User: The target is beta-microseminoprotein: MKTLLGSLLVLATFMSSCSAHCYLMPTESSESYPPVCKDVDGTIYPVNSTWKTQYCEDCSCSDSGIECCNIASVPIDYDEKKCHAIFHPENCTYHVVDRKDPGKACAVTTWML

The starting minibinder is: PLLLQWMLVAQQLLEESKAAYAEHKAKHPNGSPELQELLRQMERKMEEMDRLMEEGSEEAFKDVVMLHHEVKPLSYEFIRKASQQ

Folding the sequences together gives this model.
């Protein structure tokens, strides 16, 4: 079971390389009115609401559940000898810059969500 | 159905936590004690996530999701401190 799950996750990552990495937390088949989503921490959101989390995610509630997408891409391929990554949590972005001149941006060939 | 869907979400988020940990460790194998402690904290949380995945209940999978959200700020703090060193 677990070895097969590892393989499926690798495939899922590959297939999502052209889109934001998102996940959908399913909802119970509840007929409550008004309809809501319940997050894993117990927070209740109305259907059609959207929010940002402190974990750099954009989330929305629908009748299918809570869908959250990462908005902080991680740089994984760049010249590590000349450049380094700086994370800006205030806007959930990484900037890859020259180690000797932080005002000079570096090329990043691959980003991972 | 619901249990399978929760398991797949939890597994995805666990693998994302592990990928972040592996990247940080690979880029800073001999990092400062502060960086090593952040890696240790991430590792302890991932070990608990592994245990919960094996438990295999819906509540355990939800706990994996919550632990993933505890790993993310550790990963961001790691990057912040590494950039200062």
């Amino acid at each position: 079971m677990k070895t097969l799950l590892g393989s499926l996750l690798v495939l899922a990552t590959f297939m999502s390389s052209c889109s934001a990495h998102c996940y959908l937390m399913p909802t119970e088949s509840s007929e409550s009115y008004p309809p809501v989503c319940k997050d894993v921490d117990g927070t209740i959101y109305p259907v059609n609401s959207t929010w940002k989390t402190q974990y750099c995610e954009d989330c929305s509630c629908s009748d299918s559940g809570i869908e959250c997408c990462n908005i902080a891409s991680v740089p994984i391929d760049y010249d590590e000898k000349k450049c380094h990554a700086i994370f800006h949590p205030e806007n959930c972005t990484y900037h890859v810059v020259d180690r000797k001149d932080p005002g000079k941006a570096c090329a990043v060939t691959t980003w991972m969500l | 159905p619901l249990l399978l869907q929760w398991m797949l979400v939890a597994q995805q988020l666990l693998e994302e936590s592990k990928a972040a940990y592996a990247e940080h460790k690979a880029k800073h194998p001999n990092g400062s004690p502060e960086l090593q402690e952040l890696l240790r904290q991430m590792e302890r949380k991932m070990e608990e996530m592994d245990r919960l995945m094996e438990e295999g209940s819906e509540e355990a999978f939800k706990d994996v999701v919550m632990l993933h959200h505890e790993v993310k700020p550790l990963s961001y703090e790691f990057i912040r401190k590494a950039s200062q060193q």

All structures and binding effects here are computed predictions, with nothing measured experimentally. How does a binder mutant with M53Q and Y76Q fare?

Advisor: It comes out far behind the start in the prediction. Y76, on binder helix 3, rests against target C56 and F87, while binder M53, on helix 2, has no steady contact. The mutant cannot be placed reliably. Losing the aromatic ring is a plausible cause, though neither substitution is isolated.

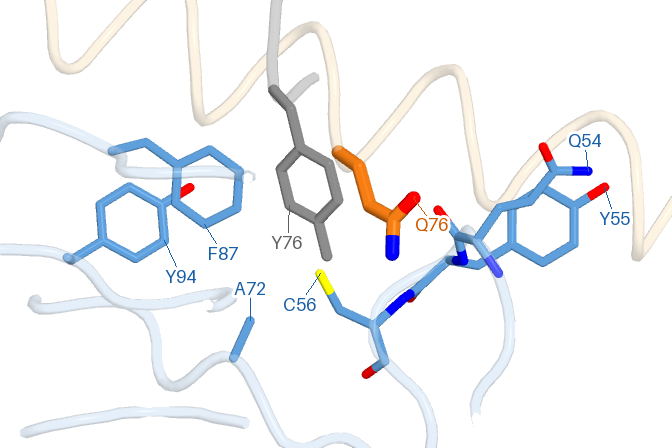
Y76Q overlaid on the earlier pose near target C56 and F87, with the old side chain gray, the new one orange and target residues blue. Dashes in these pictures mark polar contacts in a single prediction; some don't hold up in repeat predictions, and the text doesn't count them.

User: What about W6L with L13F?

Advisor: The predicted effect is strongly negative. On binder helix 1, W6 spans target M25, P26 and V40, whereas leucine reaches only M25. Binder F13 meets target Y23 as L13 does, but the pose shifts and binder Q12 loses its hydrogen bond to the target C22 backbone. Either change in size could be responsible.

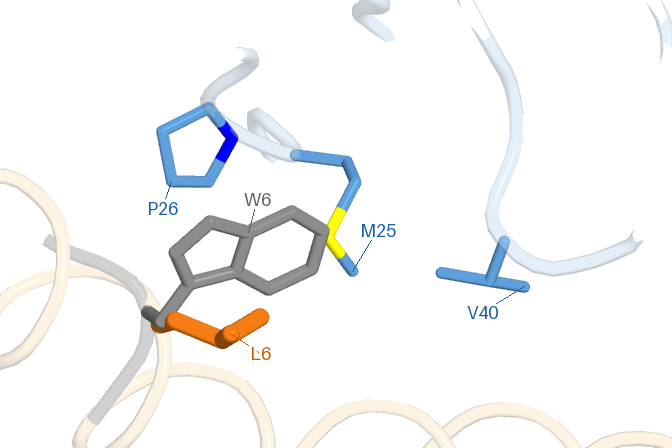
W6L beside target M25, P26 and V40.

User: And M53T with H69V?

Advisor: This mutant falls far behind in the prediction. H69, on binder helix 3, hydrogen-bonds to target Y23 and E57 and lies against Y55. Valine cannot form those bonds, which may explain why no dependable pose emerges, although the substitution at binder position 53 could contribute.

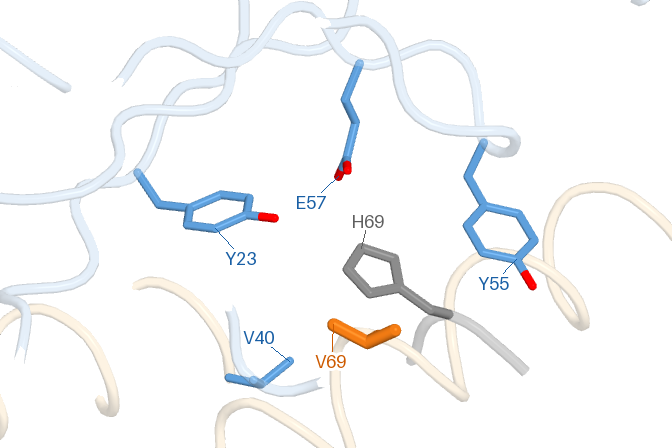
H69V among target Y23, Y55 and E57.

User: What do A19Y and R80S do?

Advisor: Their predicted effect is positive, making this mutant the current lead. Neither original residue has a steady contact. Now binder Y19, on helix 1, reaches target M112, and binder S80, on helix 3, grazes target A85, F87 and Y94. Binder Y76 also gains contact with target A72 and a backbone hydrogen bond to Y94. The added ring or a closer fit around the small serine may help.

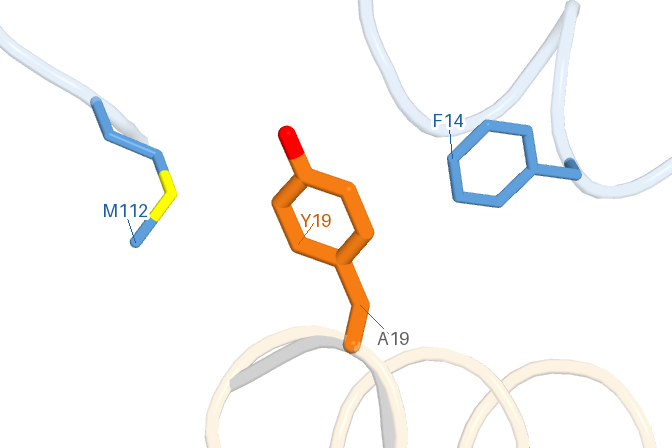
A19Y near target F14 and M112, with the old binder overlaid on the new pose.

User: How does E15K with Y19S compare?

Advisor: It comes out far behind the current lead in the prediction, with no trustworthy pose. Serine removes the ring that meets target M112, while lysine reverses a charge on binder helix 1 that has no steady partner. The contacts do not settle which matters.

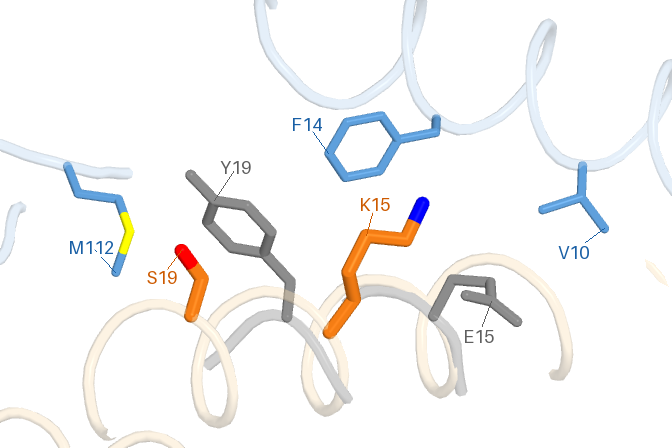
Y19S and E15K overlaid on the earlier pose near target V10, F14 and M112.

User: And L13A with Y19L?

Advisor: The predicted effect is large and negative. Alanine shortens the binder side chain lying against target Y23, and leucine replaces the ring beside target M112. Reduced nonpolar packing is a possible cause, but the mutant's position is too uncertain to tell.

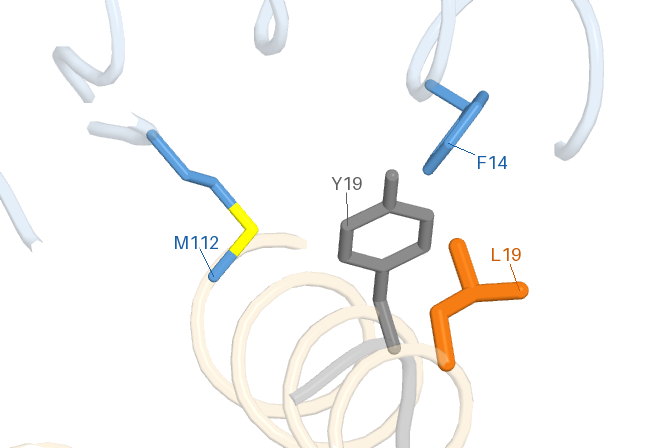
Y19L overlaid on the earlier pose beside target F14 and M112.

User: What happens with M66Q and S80D?

Advisor: The prediction is about level, so neither is kept. On binder helix 3, Q66 touches target V40 as methionine does. Binder D80 hydrogen-bonds to target Y94, but binder Y76 loses its own bond to that residue and its packing with target A72 and F87. Gains and losses may cancel.

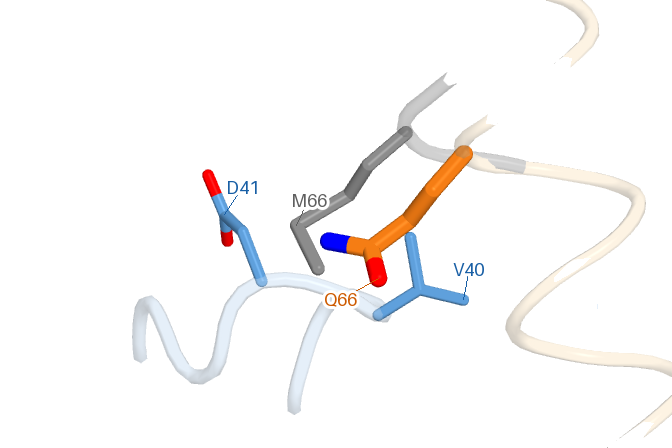
M66Q beside target V40 and D41.

User: How about W6Y with Q11A?

Advisor: That pair lands far behind in the prediction, without a reliable pose. Binder Q11 has no steady contact, whereas binder W6 covers target M25, P26 and V40. Tyrosine's polar hydroxyl might suit this nonpolar patch poorly, but an effect of Q11A cannot be excluded.

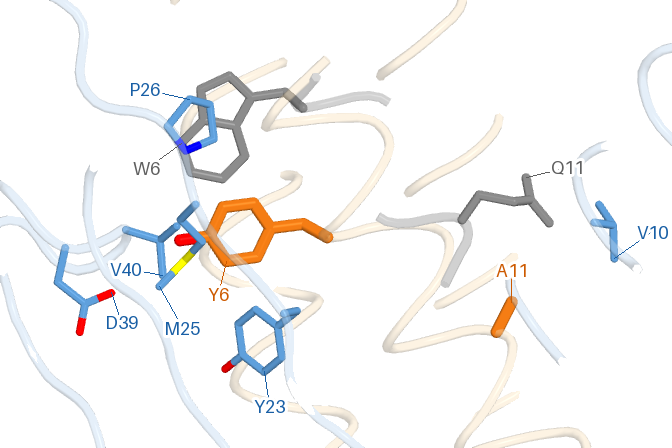
W6Y and Q11A overlaid on the earlier pose near target M25, P26 and V40.

User: And E23L with E58K?

Advisor: The predicted effect is roughly neutral, and the current lead stays. On binder helix 1, L23 settles against target I76 and M112, where glutamate only brushes I76. On helix 3, binder K58 turns a like-charge approach to target E28 into a salt bridge. Both look favorable, so the contacts do not explain the tie.

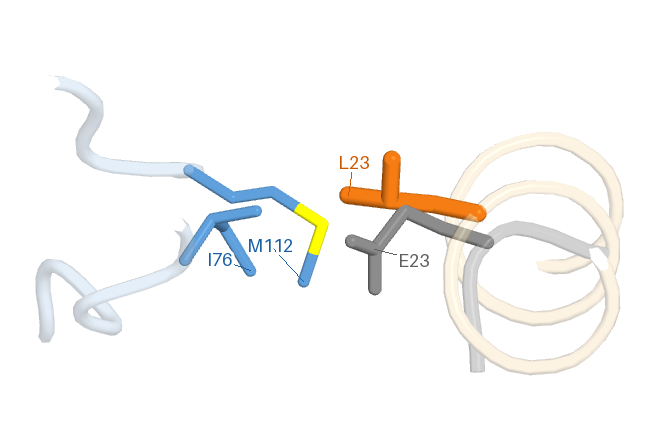
E23L beside target I76 and M112.

User: What about K27R with H69R?

Advisor: This mutant comes out ahead in the prediction and becomes the current lead. Binder R69 keeps histidine's hydrogen bond to target Y23 and contact with Y55, and forms salt bridges with target D39 and E57. A long, positive side chain plausibly suits this acidic pair, though the credit cannot be separated from K27R. Binder R27 retains the salt bridge to target E80 but loses a hydrogen bond to the I76 backbone. Binder Y19 also leaves target M112.

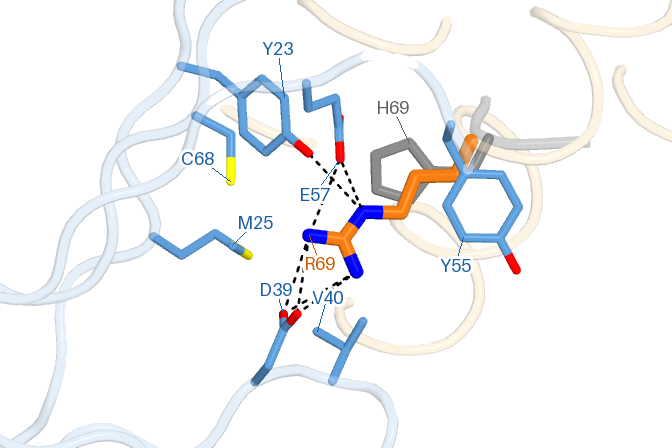
H69R among target Y23, D39, Y55 and E57.

User: How do R69E and E70L fare?

Advisor: Their predicted effect is negative. Binder E69 still touches target Y55, but loses the bond to Y23 and puts a negative charge beside target D39 and E57. Repulsion in place of salt bridges is the likely reason. At binder position 70, leucine gives up only a faint contact with target Y55.

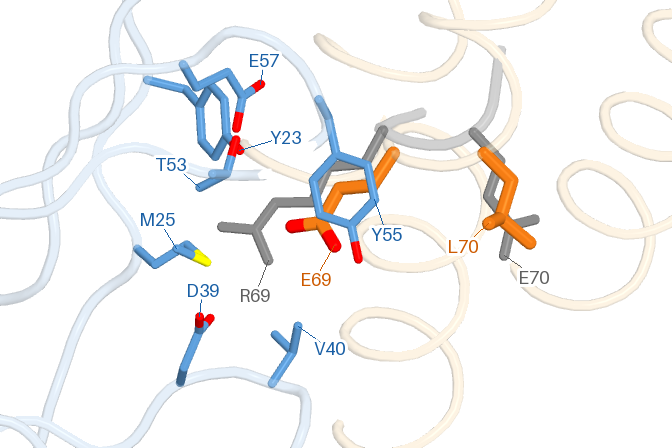
R69E and E70L near target D39, Y55 and E57.

User: And E16D with F61A?

Advisor: Little changes in the prediction, and neither is carried forward. Binder D16 just skims target A20, where glutamate has no steady contact. Binder A61 loses phenylalanine's contact with target M25, but binder W6 regains packing with target M25 and V40, which may compensate.

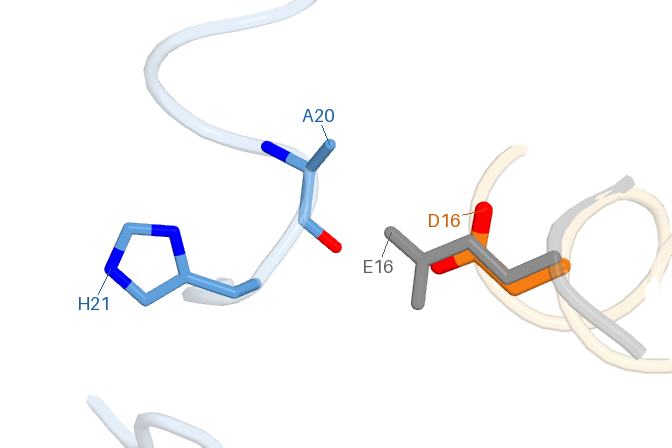
E16D near target A20 and H21.

User: What do Y19A and P73M do?

Advisor: Together they come out ahead in the prediction, and this becomes the current lead. Binder P73 has no steady contact, whereas M73 lies against target Y55, C56 and F87. Flexible, nonpolar methionine probably fills this patch, and removing proline may also steady helix 3. Binder position 19 returns to alanine and gives up its contact, by now with target F14, so tyrosine appears dispensable here.

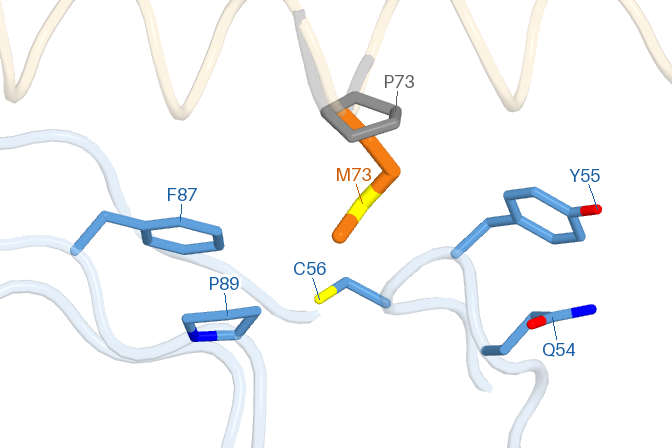
P73M beside target Y55, C56 and F87.

User: How about L13W with M66W?

Advisor: The mutant comes out behind in the prediction. The tryptophans keep the same partners: target Y23 for binder position 13, and target V40 and D41 for position 66. Meanwhile binder V9 loses touch with target Y23, suggesting that extra bulk disturbs neighboring packing.

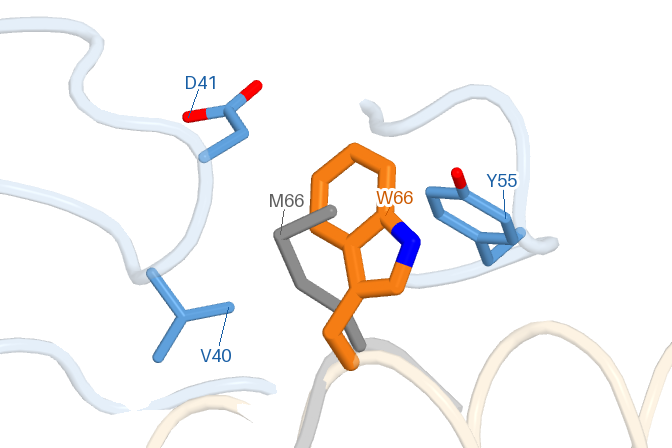
M66W near target V40, D41 and Y55.

User: And R27D with Q84E?

Advisor: They leave the prediction about even, so the current lead holds. Binder D27 loses the salt bridge to target E80. Near the end of helix 3, binder E84 keeps glutamine's contact with target H84 and adds a backbone hydrogen bond to target R99. Either these offset each other or the bridge contributes little.

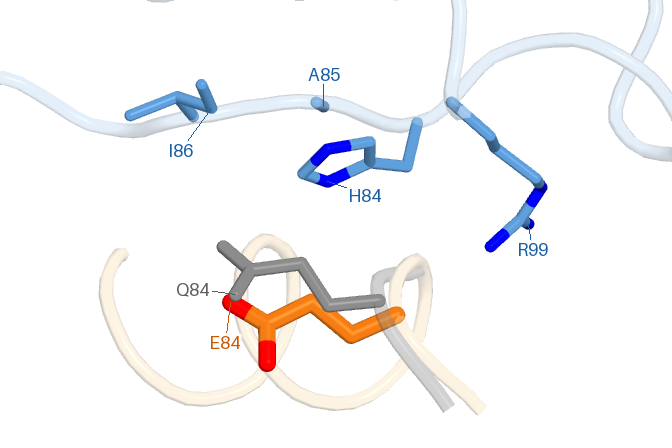
Q84E beside target H84 and R99.

User: What about W6L with V65I?

Advisor: The predicted effect is close to neutral, and the pair is not kept. Binder L6 only brushes target P26, giving up M25 and V40. On helix 3, binder I65 keeps valine's contacts with target Y23 and V40 and also reaches M25. That may cover for tryptophan, and it suggests that the earlier large drop with W6L depends on the surrounding sequence.

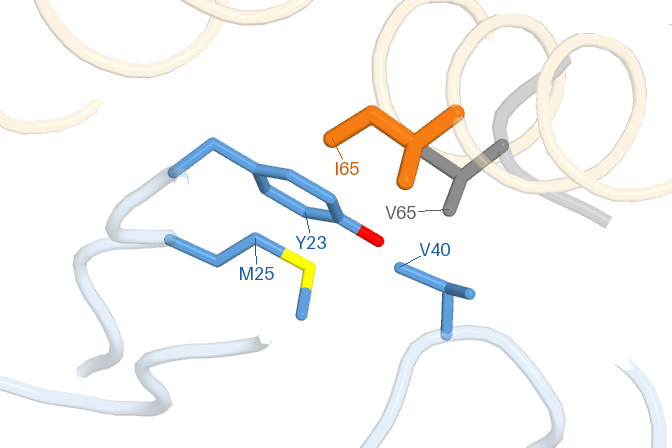
V65I among target Y23, M25 and V40.

User: Which design ranks highest overall?

Advisor: The one carrying K27R, H69R, P73M and R80S, with position 19 back at alanine. It comes out far ahead of the start in the prediction, with a confidently modelled interface.

Its sequence is: PLLLQWMLVAQQLLEESKAAYAEHKARHPNGSPELQELLRQMERKMEEMDRLMEEGSEEAFKDVVMLHREVKMLSYEFISKASQQ

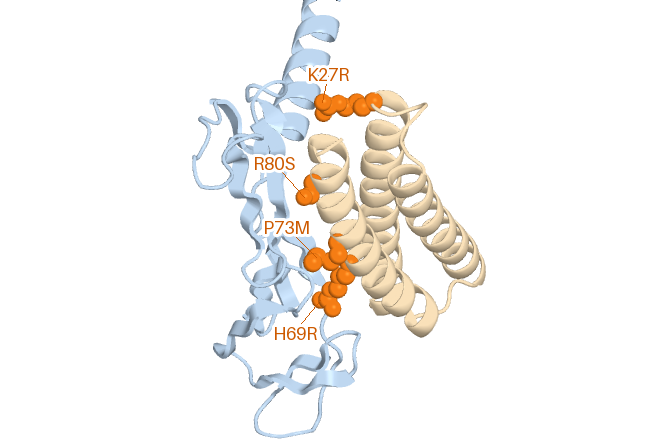
The whole final complex, with the target pale blue, the binder pale orange and side chains that differ from the start as orange spheres.

User: What does this target want from a binder?

Advisor: The predictions favor an interface built mainly on binder helix 3, though paired substitutions make individual roles inferences. They favor arginine at 69 facing target D39 and E57, methionine at 73 against target Y55, C56 and F87, and an aromatic ring at 76 beside target F87 and Y94. A small serine at 80 hydrogen-bonds to the target backbone. On helix 1, nonpolar binder W6, V9 and L13 cover target Y23, M25, P26 and V40, helped by binder V65.

The predictions disfavor mutants with glutamate or valine at binder position 69, glutamine at 76, tyrosine at 6, or alanine or a bulky aromatic at 13. Charge reversals at binder positions 27 and 58 appear tolerated, so matching the target's charge seems to matter most at 69.